Engineer: The target is a DUF1653 domain-containing protein from Clostridiaceae.

Target sequence: MDRTIKPGRYRHFKGNWYVVEGTATHTETEELLVIYSPEDKEKRLFARPLTMFIEAVPDGKENPTGQARRFMHEDEV

Starting binder: DGILAYLMALTPEPQVAQLRKPRVARRFERTAYRVARREGLSPEEFRKARSLVREILSHVREGRPKEAYDALDDLMEVLLGVQ

Predicted complex (target, then binder):
Amino acid sequence: MDRTIKPGRYRHFKGNWYVVEGTATHTETEELLVIYSPEDKEKRLFARPLTMFIEAVPDGKENPTGQARRFMHEDEV
Amino acid sequence: DGILAYLMALTPEPQVAQLRKPRVARRFERTAYRVARREGLSPEEFRKARSLVREILSHVREGRPKEAYDALDDLMEVLLGVQ
């Protein structure tokens, strides 16, 4: 499993763009969390476990971009 | 707000299973509706949030934690705009 995340811009499968600011280790669970924020809106920091950040788009979700993963780096889009 | 934050800070399926406990489920439901009111959701958004709450609890009750988690993800987006 990849334990790092390429910094930069990522597109959510619904078309909105985010900037990955970095990662953090959750001190109690030891999970690696991706820290990111909306690109074009007031900065709010979000956190998702890395495994969830890079997972395939869940079955049954509306997927207007058609992309394979929940978030994809700008170089892969 | 504590139980919703607990569930929303969570990683995957095992934590969603806590909603099998009736007291946890009731607090989750009440918290979700409190957040919906606080955030000023439109009537349509509120109906969507309510539908998602019911869906989550149904999936948990039927032993479908993956589906419950996916619906919780949708609920967080409706309530707080989190993707």
């Amino acid at each position: 499993m990849d334990r790092t995340i390429k910094p930069g811009r990522y597109r959510h499968f619904k078309g909105n763009w985010y900037v990955v600011e970095g990662t953090a280790t959750h001190t109690e669970t030891e999970e690696l969390l991706v820290i990111y924020s909306p690109e074009d809106k007031e900065k709010r920091l979000f956190a998702r476990p890395l495994t969830m950040f890079i997972e395939a788009v869940p079955d049954g979700k509306e997927n207007p971009t058609g992309q394979a993963r929940r978030f994809m780096h700008e170089d892969e889009v | 707000d504590g139980i919703l934050a607990y569930l929303m800070a969570l990683t995957p399926e095992p934590q969603v299973a806590q909603l099998r406990k009736p007291r946890v489920a009731r607090r989750f439901e009440r918290t979700a509706y409190r957040v919906a009111r606080r955030e000023g959701l439109s009537p349509e958004e509120f109906r969507k949030a309510r539908s998602l709450v019911r869906e989550i609890l149904s999936h948990v009750r039927e032993g479908r934690p993956k589906e419950a988690y996916d619906a919780l993800d949708d609920l967080m987006e409706v309530l707080l705009g989190v993707q």

None of these binders has been made or tested, so every structure and binding effect is a prediction.

The first candidate is D70E+E77W+Q83T. What does it replace?

Analyst: Binder Asp70 rests on target Pro58 and Lys61, Glu77 pairs with target Lys14, and Gln83 contacts target His12, Asn16, Tyr18 and Arg48. Together the mutations are predicted to destabilize the complex. No reliable binding arrangement emerges, so the cause is unclear. The starting binder remains the parent, the design we build on.

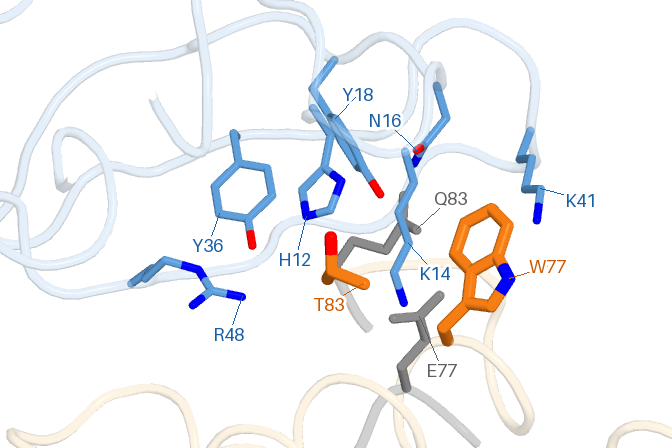
Q83T and E77W near target His12, Lys14 and Tyr18, with old side chains gray, new ones orange and target residues blue. Here and below, any dashes link polar atoms that lie close in one sampled model; the discussion ignores those that don't recur across predictions.

Engineer: What about D73E?

Analyst: Asp73, in binder helix 5, forms salt bridges with target Arg48, Lys61 and Arg70. Destabilization is predicted, and the binder's placement becomes uncertain. Glutamate keeps the charge, so its extra length may fit poorly in this parent.

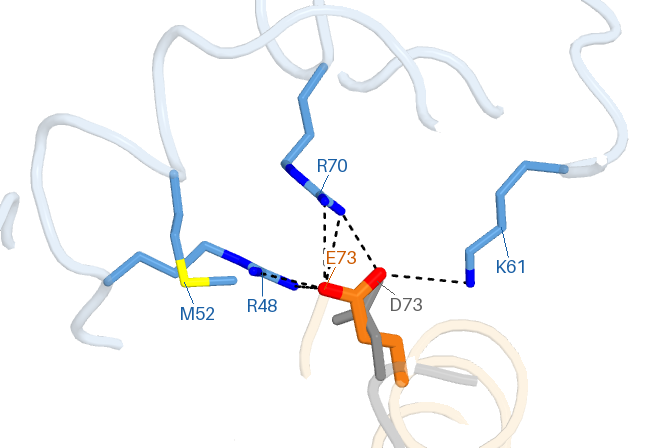
D73E beside target Arg48, Lys61 and Arg70.

Engineer: How does T11M fare?

Analyst: Thr11, in a binder loop, hydrogen-bonds to target Glu31. Predicted stability is about the same, and the parent stays. Methionine gives up that bond to lie against target Pro49 and Met52, while binder Pro12 loses contact with that Met52. The gains and losses may cancel.

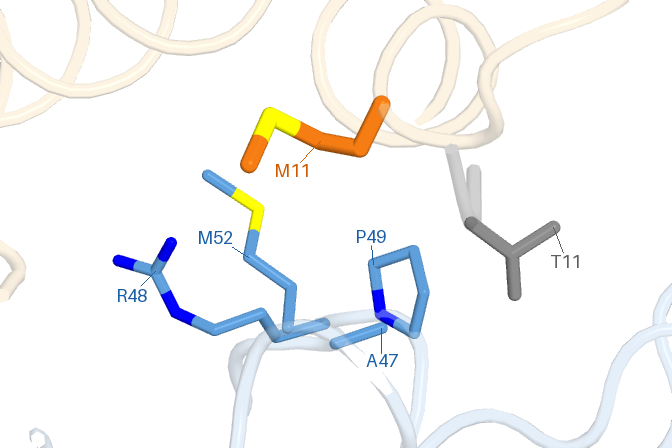
T11M near target Pro49 and Met52, with the old binder overlaid on the new pose.

Engineer: And Y69Q?

Analyst: Tyr69, in binder helix 5, leans on target Met52. The mutation is predicted to leave stability essentially unchanged and is not kept. Glutamine still reaches Met52, although binder Pro12 no longer does. This contact apparently does not require an aromatic ring.

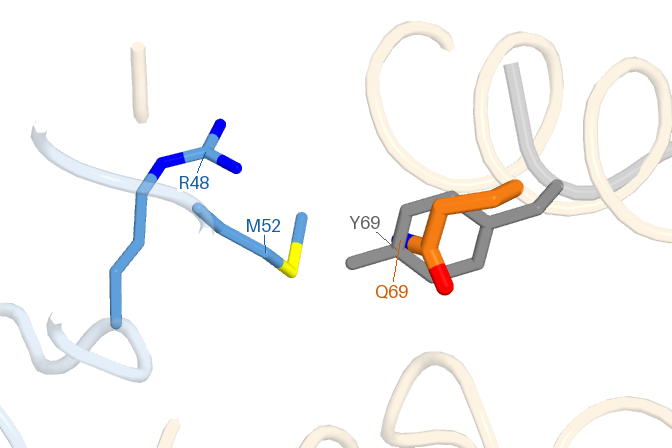
Y69Q beside target Arg48 and Met52.

Engineer: What happens with L10A+D73E+Q83N?

Analyst: Binder Leu10 is a loop residue with no consistent partner. Asp73 bridges target Arg48, Lys61 and Arg70, and Gln83 holds the patch around target Tyr18. This candidate is predicted to destabilize the complex. Its placement is too uncertain to read contacts from. D73E is unfavorable alone on this parent and could be enough to explain the result.

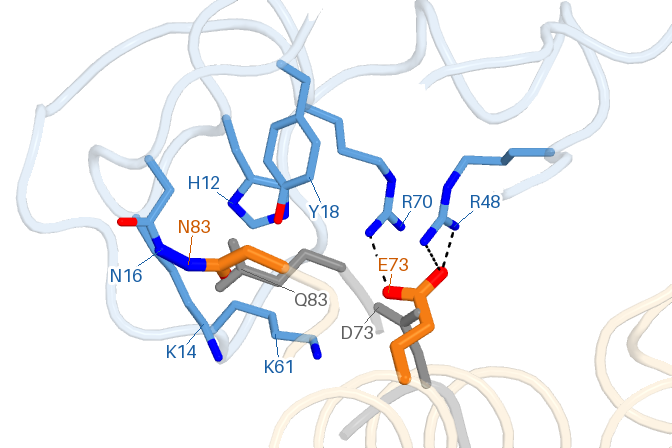
Q83N and D73E among target His12, Tyr18, Arg48 and Arg70.

Engineer: What does K66R do?

Analyst: Lys66, in binder helix 5, only grazes target Pro58. Arginine here is predicted to stabilize the complex greatly, and this candidate becomes the parent. It forms a salt bridge with target Glu55, and its long reach and broad charged tip probably make that pairing worth the proximity of positive target Arg70. Elsewhere, binder Ala9 and Thr11 gain contacts with target Leu33 and Met52, respectively, though a backbone hydrogen bond to target Arg44 is lost.

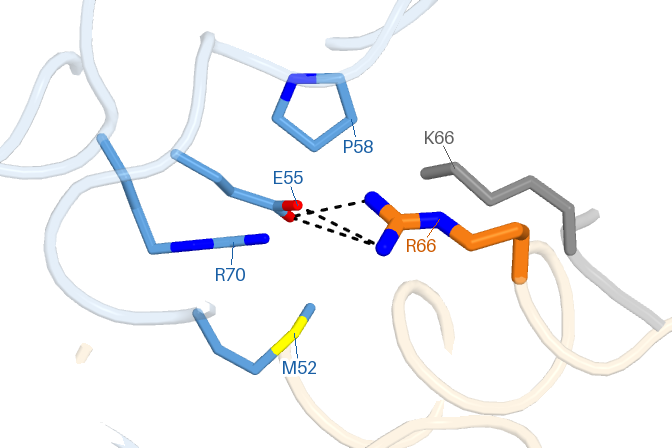
K66R with target Glu55, Pro58 and Arg70.

Engineer: How does D73E behave with K66R in place?

Analyst: Binder Asp73 still pairs with target Arg48, Lys61 and Arg70. The prediction is a strongly destabilized complex, with no dependable pose. As before, this arrangement may lack room for a longer acid.

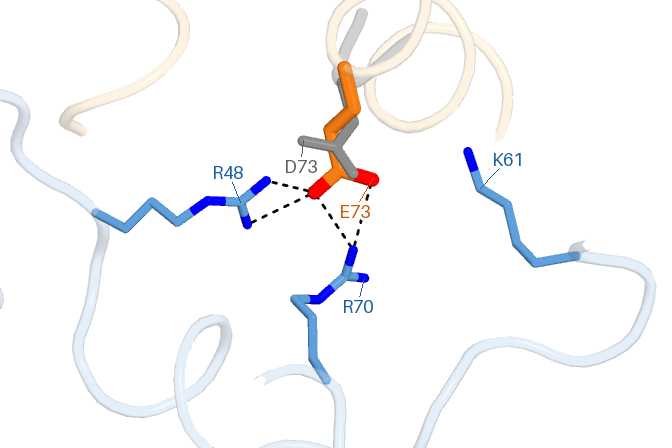
D73E and target residues Arg48, Lys61 and Arg70.

Engineer: What about V82W?

Analyst: Val82, in the binder's tail, sits against target Phe46. Tryptophan is predicted to destabilize the complex, so valine stays. The new ring still meets Phe46, but binder Ala9 loses target Leu33, and binder Thr11 loses target Pro49 and Met52. Accommodating the bulk may cost nonpolar contacts elsewhere.

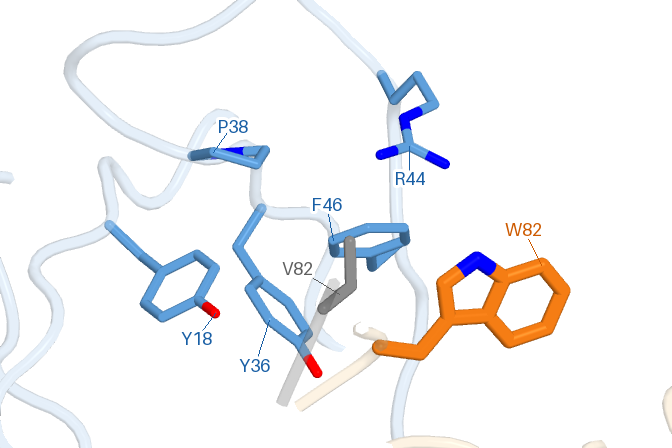
V82W near target Pro38, Arg44 and Phe46.

Engineer: And P14R?

Analyst: Pro14, in binder helix 2, makes no lasting contact with the target. The mutation is predicted to stabilize the complex and joins K66R in the parent. Arginine lies against target Thr29 and forms a salt bridge with target Glu31, plausibly giving an acidic patch a complementary partner. The binder also shifts: its Ala5, Met8 and Ala9 meet target Phe46, Arg48 and Ala47, respectively, the last through a hydrogen bond between backbones. Some earlier packing is lost, and the benefit may come partly from this rearrangement.

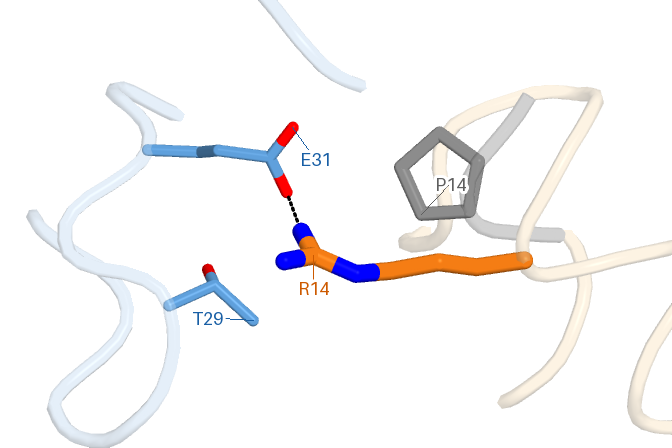
P14R beside target Thr29 and Glu31.

Engineer: What comes of D73N+M76W+L80W?

Analyst: All lie in binder helix 5. Asp73 now engages target His12, Arg48 and Arg70, Met76 touches target Phe46, and Leu80 contacts target Pro38, Lys41 and Phe46. A large destabilization is predicted. In a shifted pose, asparagine keeps only a hydrogen bond to Arg48, Trp76 stays on Phe46, and Trp80 hardly reaches the target. Lost charge and added bulk are both plausible causes, and this candidate cannot separate them.

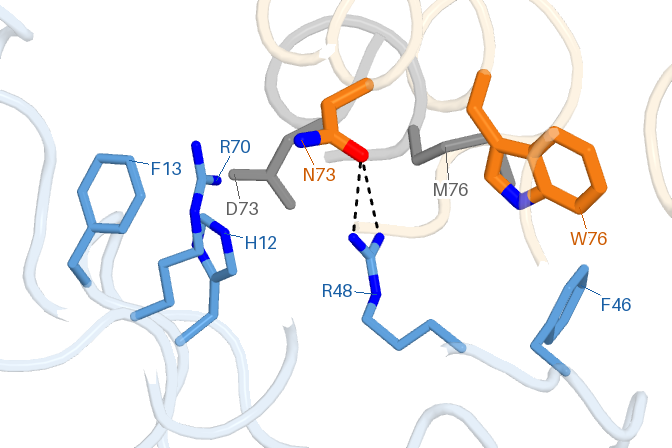
D73N and M76W with target His12, Phe46, Arg48 and Arg70.

Engineer: What does Q83N do alone?

Analyst: In this parent, the binder's terminal Gln83 has no regular partner. Shortening it is predicted to destabilize the complex. Asparagine does hydrogen-bond to target His12 and Tyr18, with backbone bonds also reaching target Tyr36 and Arg48. However, binder Asp1 loses its salt bridge to target Arg44, and binder Ala5 and Met8 lose their packing. Securing one end of the binder may loosen the other.

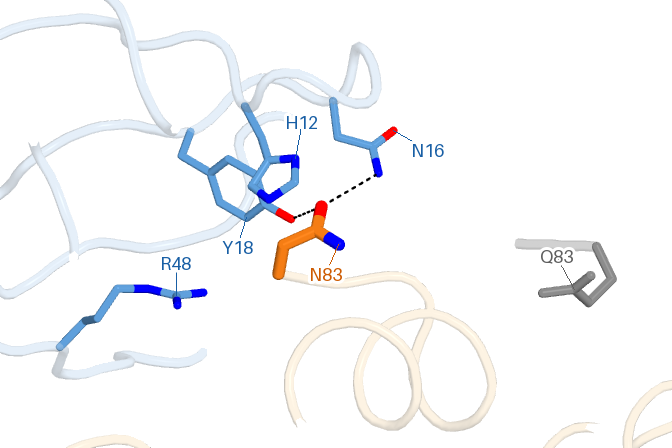
Q83N near target His12, Tyr18 and Arg48, with the old binder overlaid on the new pose.

Engineer: How about M8R+E67K+D70Y?

Analyst: Met8, in binder helix 1, rests on target Arg48. In helix 5, Glu67 has no steady partner, while Asp70 pairs with target Arg70 close to target Glu55. The set is predicted to destabilize the complex. The binder moves, and its Tyr70 gains contacts with target Glu55, Pro58 and Lys61 but cannot keep the salt bridge. Binder Arg8 sits near the like-charged Arg48, and Lys67 stays unengaged. Lost charge pairing may contribute, but no single mutation can be blamed.

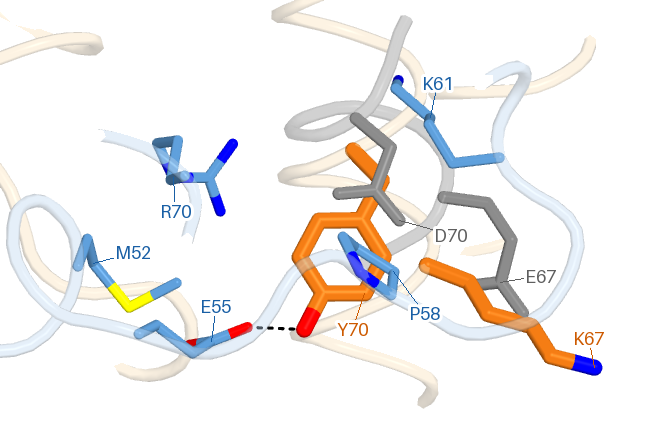
D70Y and E67K with target Glu55, Pro58, Lys61 and Arg70.

Engineer: And D73E on the parent that carries P14R?

Analyst: Binder Asp73 hydrogen-bonds to target His12 and pairs with target Arg48 and Arg70. This time the mutation is predicted neither to stabilize nor to destabilize the complex appreciably, and the parent is retained. Glutamate keeps all those partners. The pose that comes with P14R seems to accommodate a length that earlier parents do not.

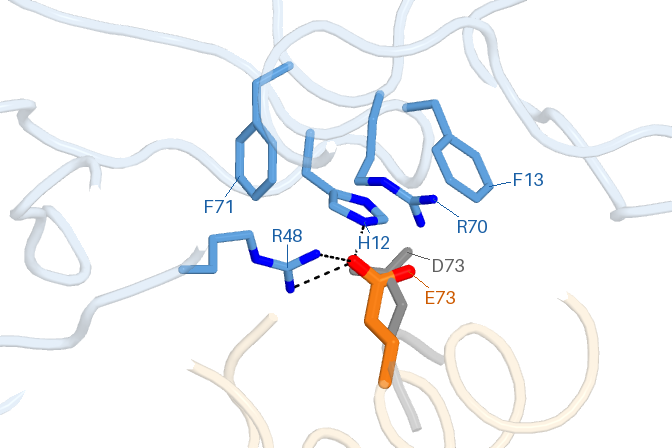
D73E among target His12, Arg48 and Arg70.

Engineer: What is the effect of P12R?

Analyst: Pro12, in binder helix 2, nestles against target Met52. Replacing it is predicted to destabilize the complex severely. Arginine finds a salt bridge with target Glu55, but the binder repositions, and its Asp1, Ala5 and Met8 lose contacts. Proline's rigidity and nonpolar surface may matter more than pairing with an acid that binder Arg66 can already reach.

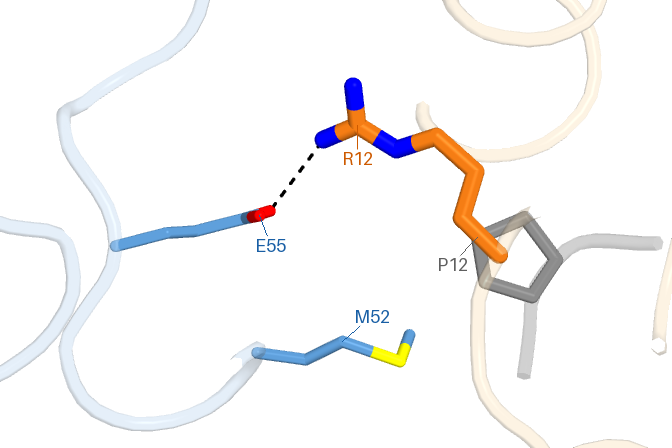
P12R beside target Met52 and Glu55.

Engineer: How does A5Y+M8I+D74Q turn out?

Analyst: Binder Ala5 and Met8 touch target Phe46 and Arg48, respectively, and binder Asp74 pairs with target Lys61. The complex is predicted to be greatly destabilized. Tyrosine keeps Phe46 and hydrogen-bonds to target Arg44, but isoleucine and glutamine only brush the surface as the pose changes. The salt bridges from binder Asp1 and Asp74 both disappear, which may outweigh the new bond, though the mutations' separate effects are unknown.

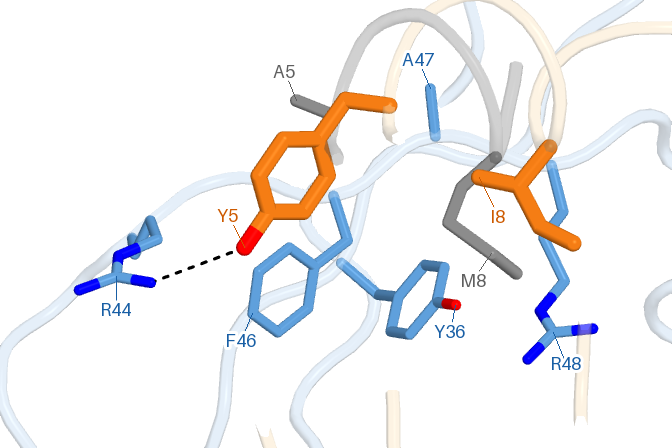
A5Y and M8I near target Arg44, Phe46 and Arg48.

Engineer: What about E77M?

Analyst: Glu77, in binder helix 5, lies against target His12, Lys14 and Tyr18 and hydrogen-bonds to target Asn16 and Tyr18. Methionine is predicted to destabilize the complex. It makes only glancing contact with Asn16 and Tyr18, probably because a nonpolar side chain cannot replace a carboxylate's hydrogen bonds at this polar patch.

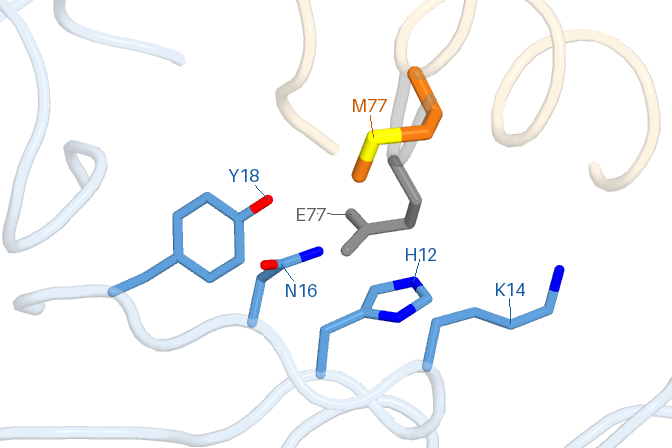
E77M with target His12, Lys14, Asn16 and Tyr18.

Engineer: What happens with M8R+D73E+Q83N?

Analyst: Binder Met8 touches target Arg48, Asp73 holds target His12, Arg48 and Arg70, and Gln83 has no settled contact. The combination is predicted to stabilize the complex and becomes the parent. Binder Arg8 hydrogen-bonds to target Tyr36 despite the nearby positive Arg48, and Glu73 keeps the aspartate's partners. Binder Asn83 bonds to target Asn16, Tyr18, Tyr36 and Arg48.

On the same parent, D73E alone is neutral and Q83N alone is unfavorable. The mutations may cooperate, perhaps around target Tyr36, but M8R never appears alone, so its share is unknown.

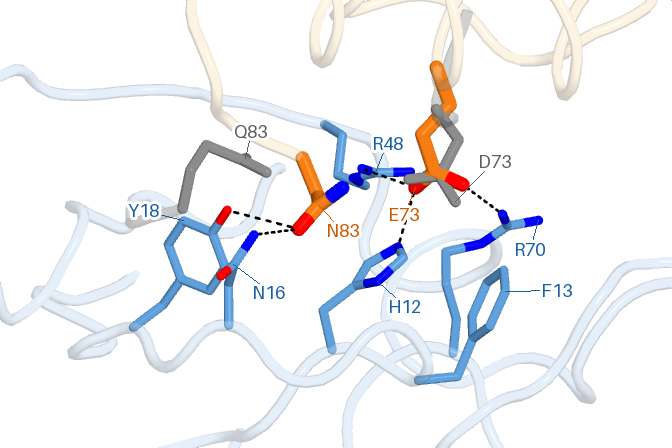
D73E and Q83N among target His12, Asn16, Tyr18, Arg48 and Arg70.

Engineer: And R8D+D70I+E73Y?

Analyst: Binder Arg8 bonds to target Tyr36, Asp70 contacts target Pro58 and Arg70, and Glu73 engages target His12, Arg48 and Arg70. These mutations are predicted to destabilize the complex sharply, so the parent stands. There is no trustworthy pose to inspect. Removing acids that face the target's arginines is a likely cause, though the charge reversal at binder position 8 could also contribute.

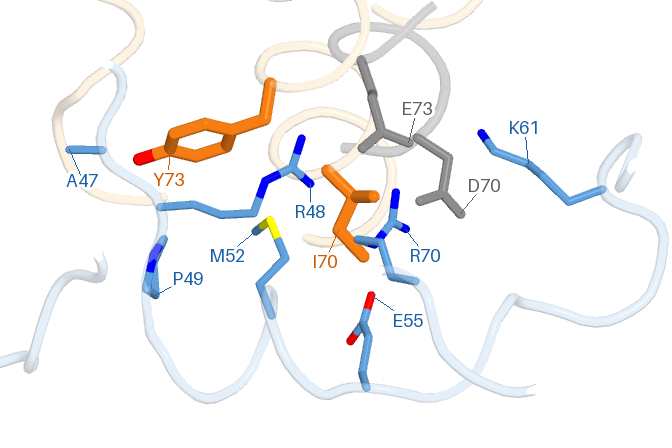
E73Y and D70I near target Arg48, Lys61 and Arg70.

Engineer: Which design comes out best overall?

Analyst: The one carrying M8R+P14R+K66R+D73E+Q83N, which is predicted to form a far more stable complex than the starting binder, with a confidently modelled interface.

Final binder: DGILAYLRALTPERQVAQLRKPRVARRFERTAYRVARREGLSPEEFRKARSLVREILSHVREGRPREAYDALEDLMEVLLGVN

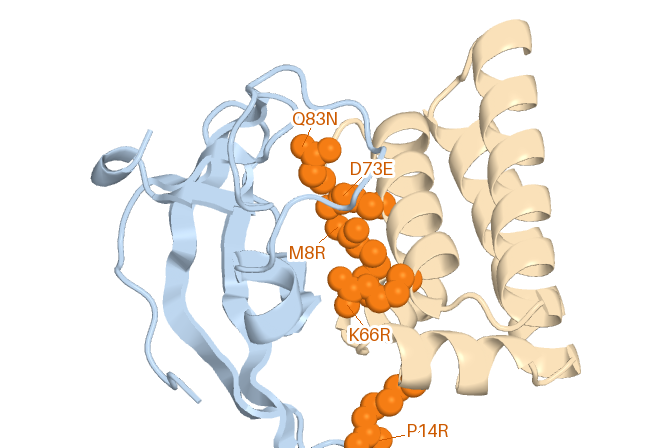
The whole final complex, with the target pale blue, the binder pale orange and side chains that differ from the start as orange spheres.

Engineer: What does this target want from a binder?

Analyst: The predictions favor an acidic face on binder helix 5. Position 73 pairs with target Arg48 and Arg70 and bonds to target His12, while binder Asp70, Asp74 and Glu77 between them meet target Arg70, Lys61 and Lys14. Aspartate suits position 73 in both the earlier and the shifted pose, whereas glutamate is tolerated only after P14R. Arginines are favored at binder positions 66 and 14, where they reach target Glu55 and Glu31.

Compact side chains are preferred at two nonpolar contacts, binder Pro12 on target Met52 and binder Val82 on target Phe46. Binder positions 11 and 69 look more permissive, at least in the starting design. Binder Asn83 supplies hydrogen bonds around target Tyr18, but is favored only in company with binder Arg8 and Glu73.

The predictions argue against stripping the acids from that helical face, placing tryptophan at binder position 82, or trading binder Pro12 for arginine. They also caution against judging a mutation by its own new contacts, because a local gain often comes with losses elsewhere in the interface.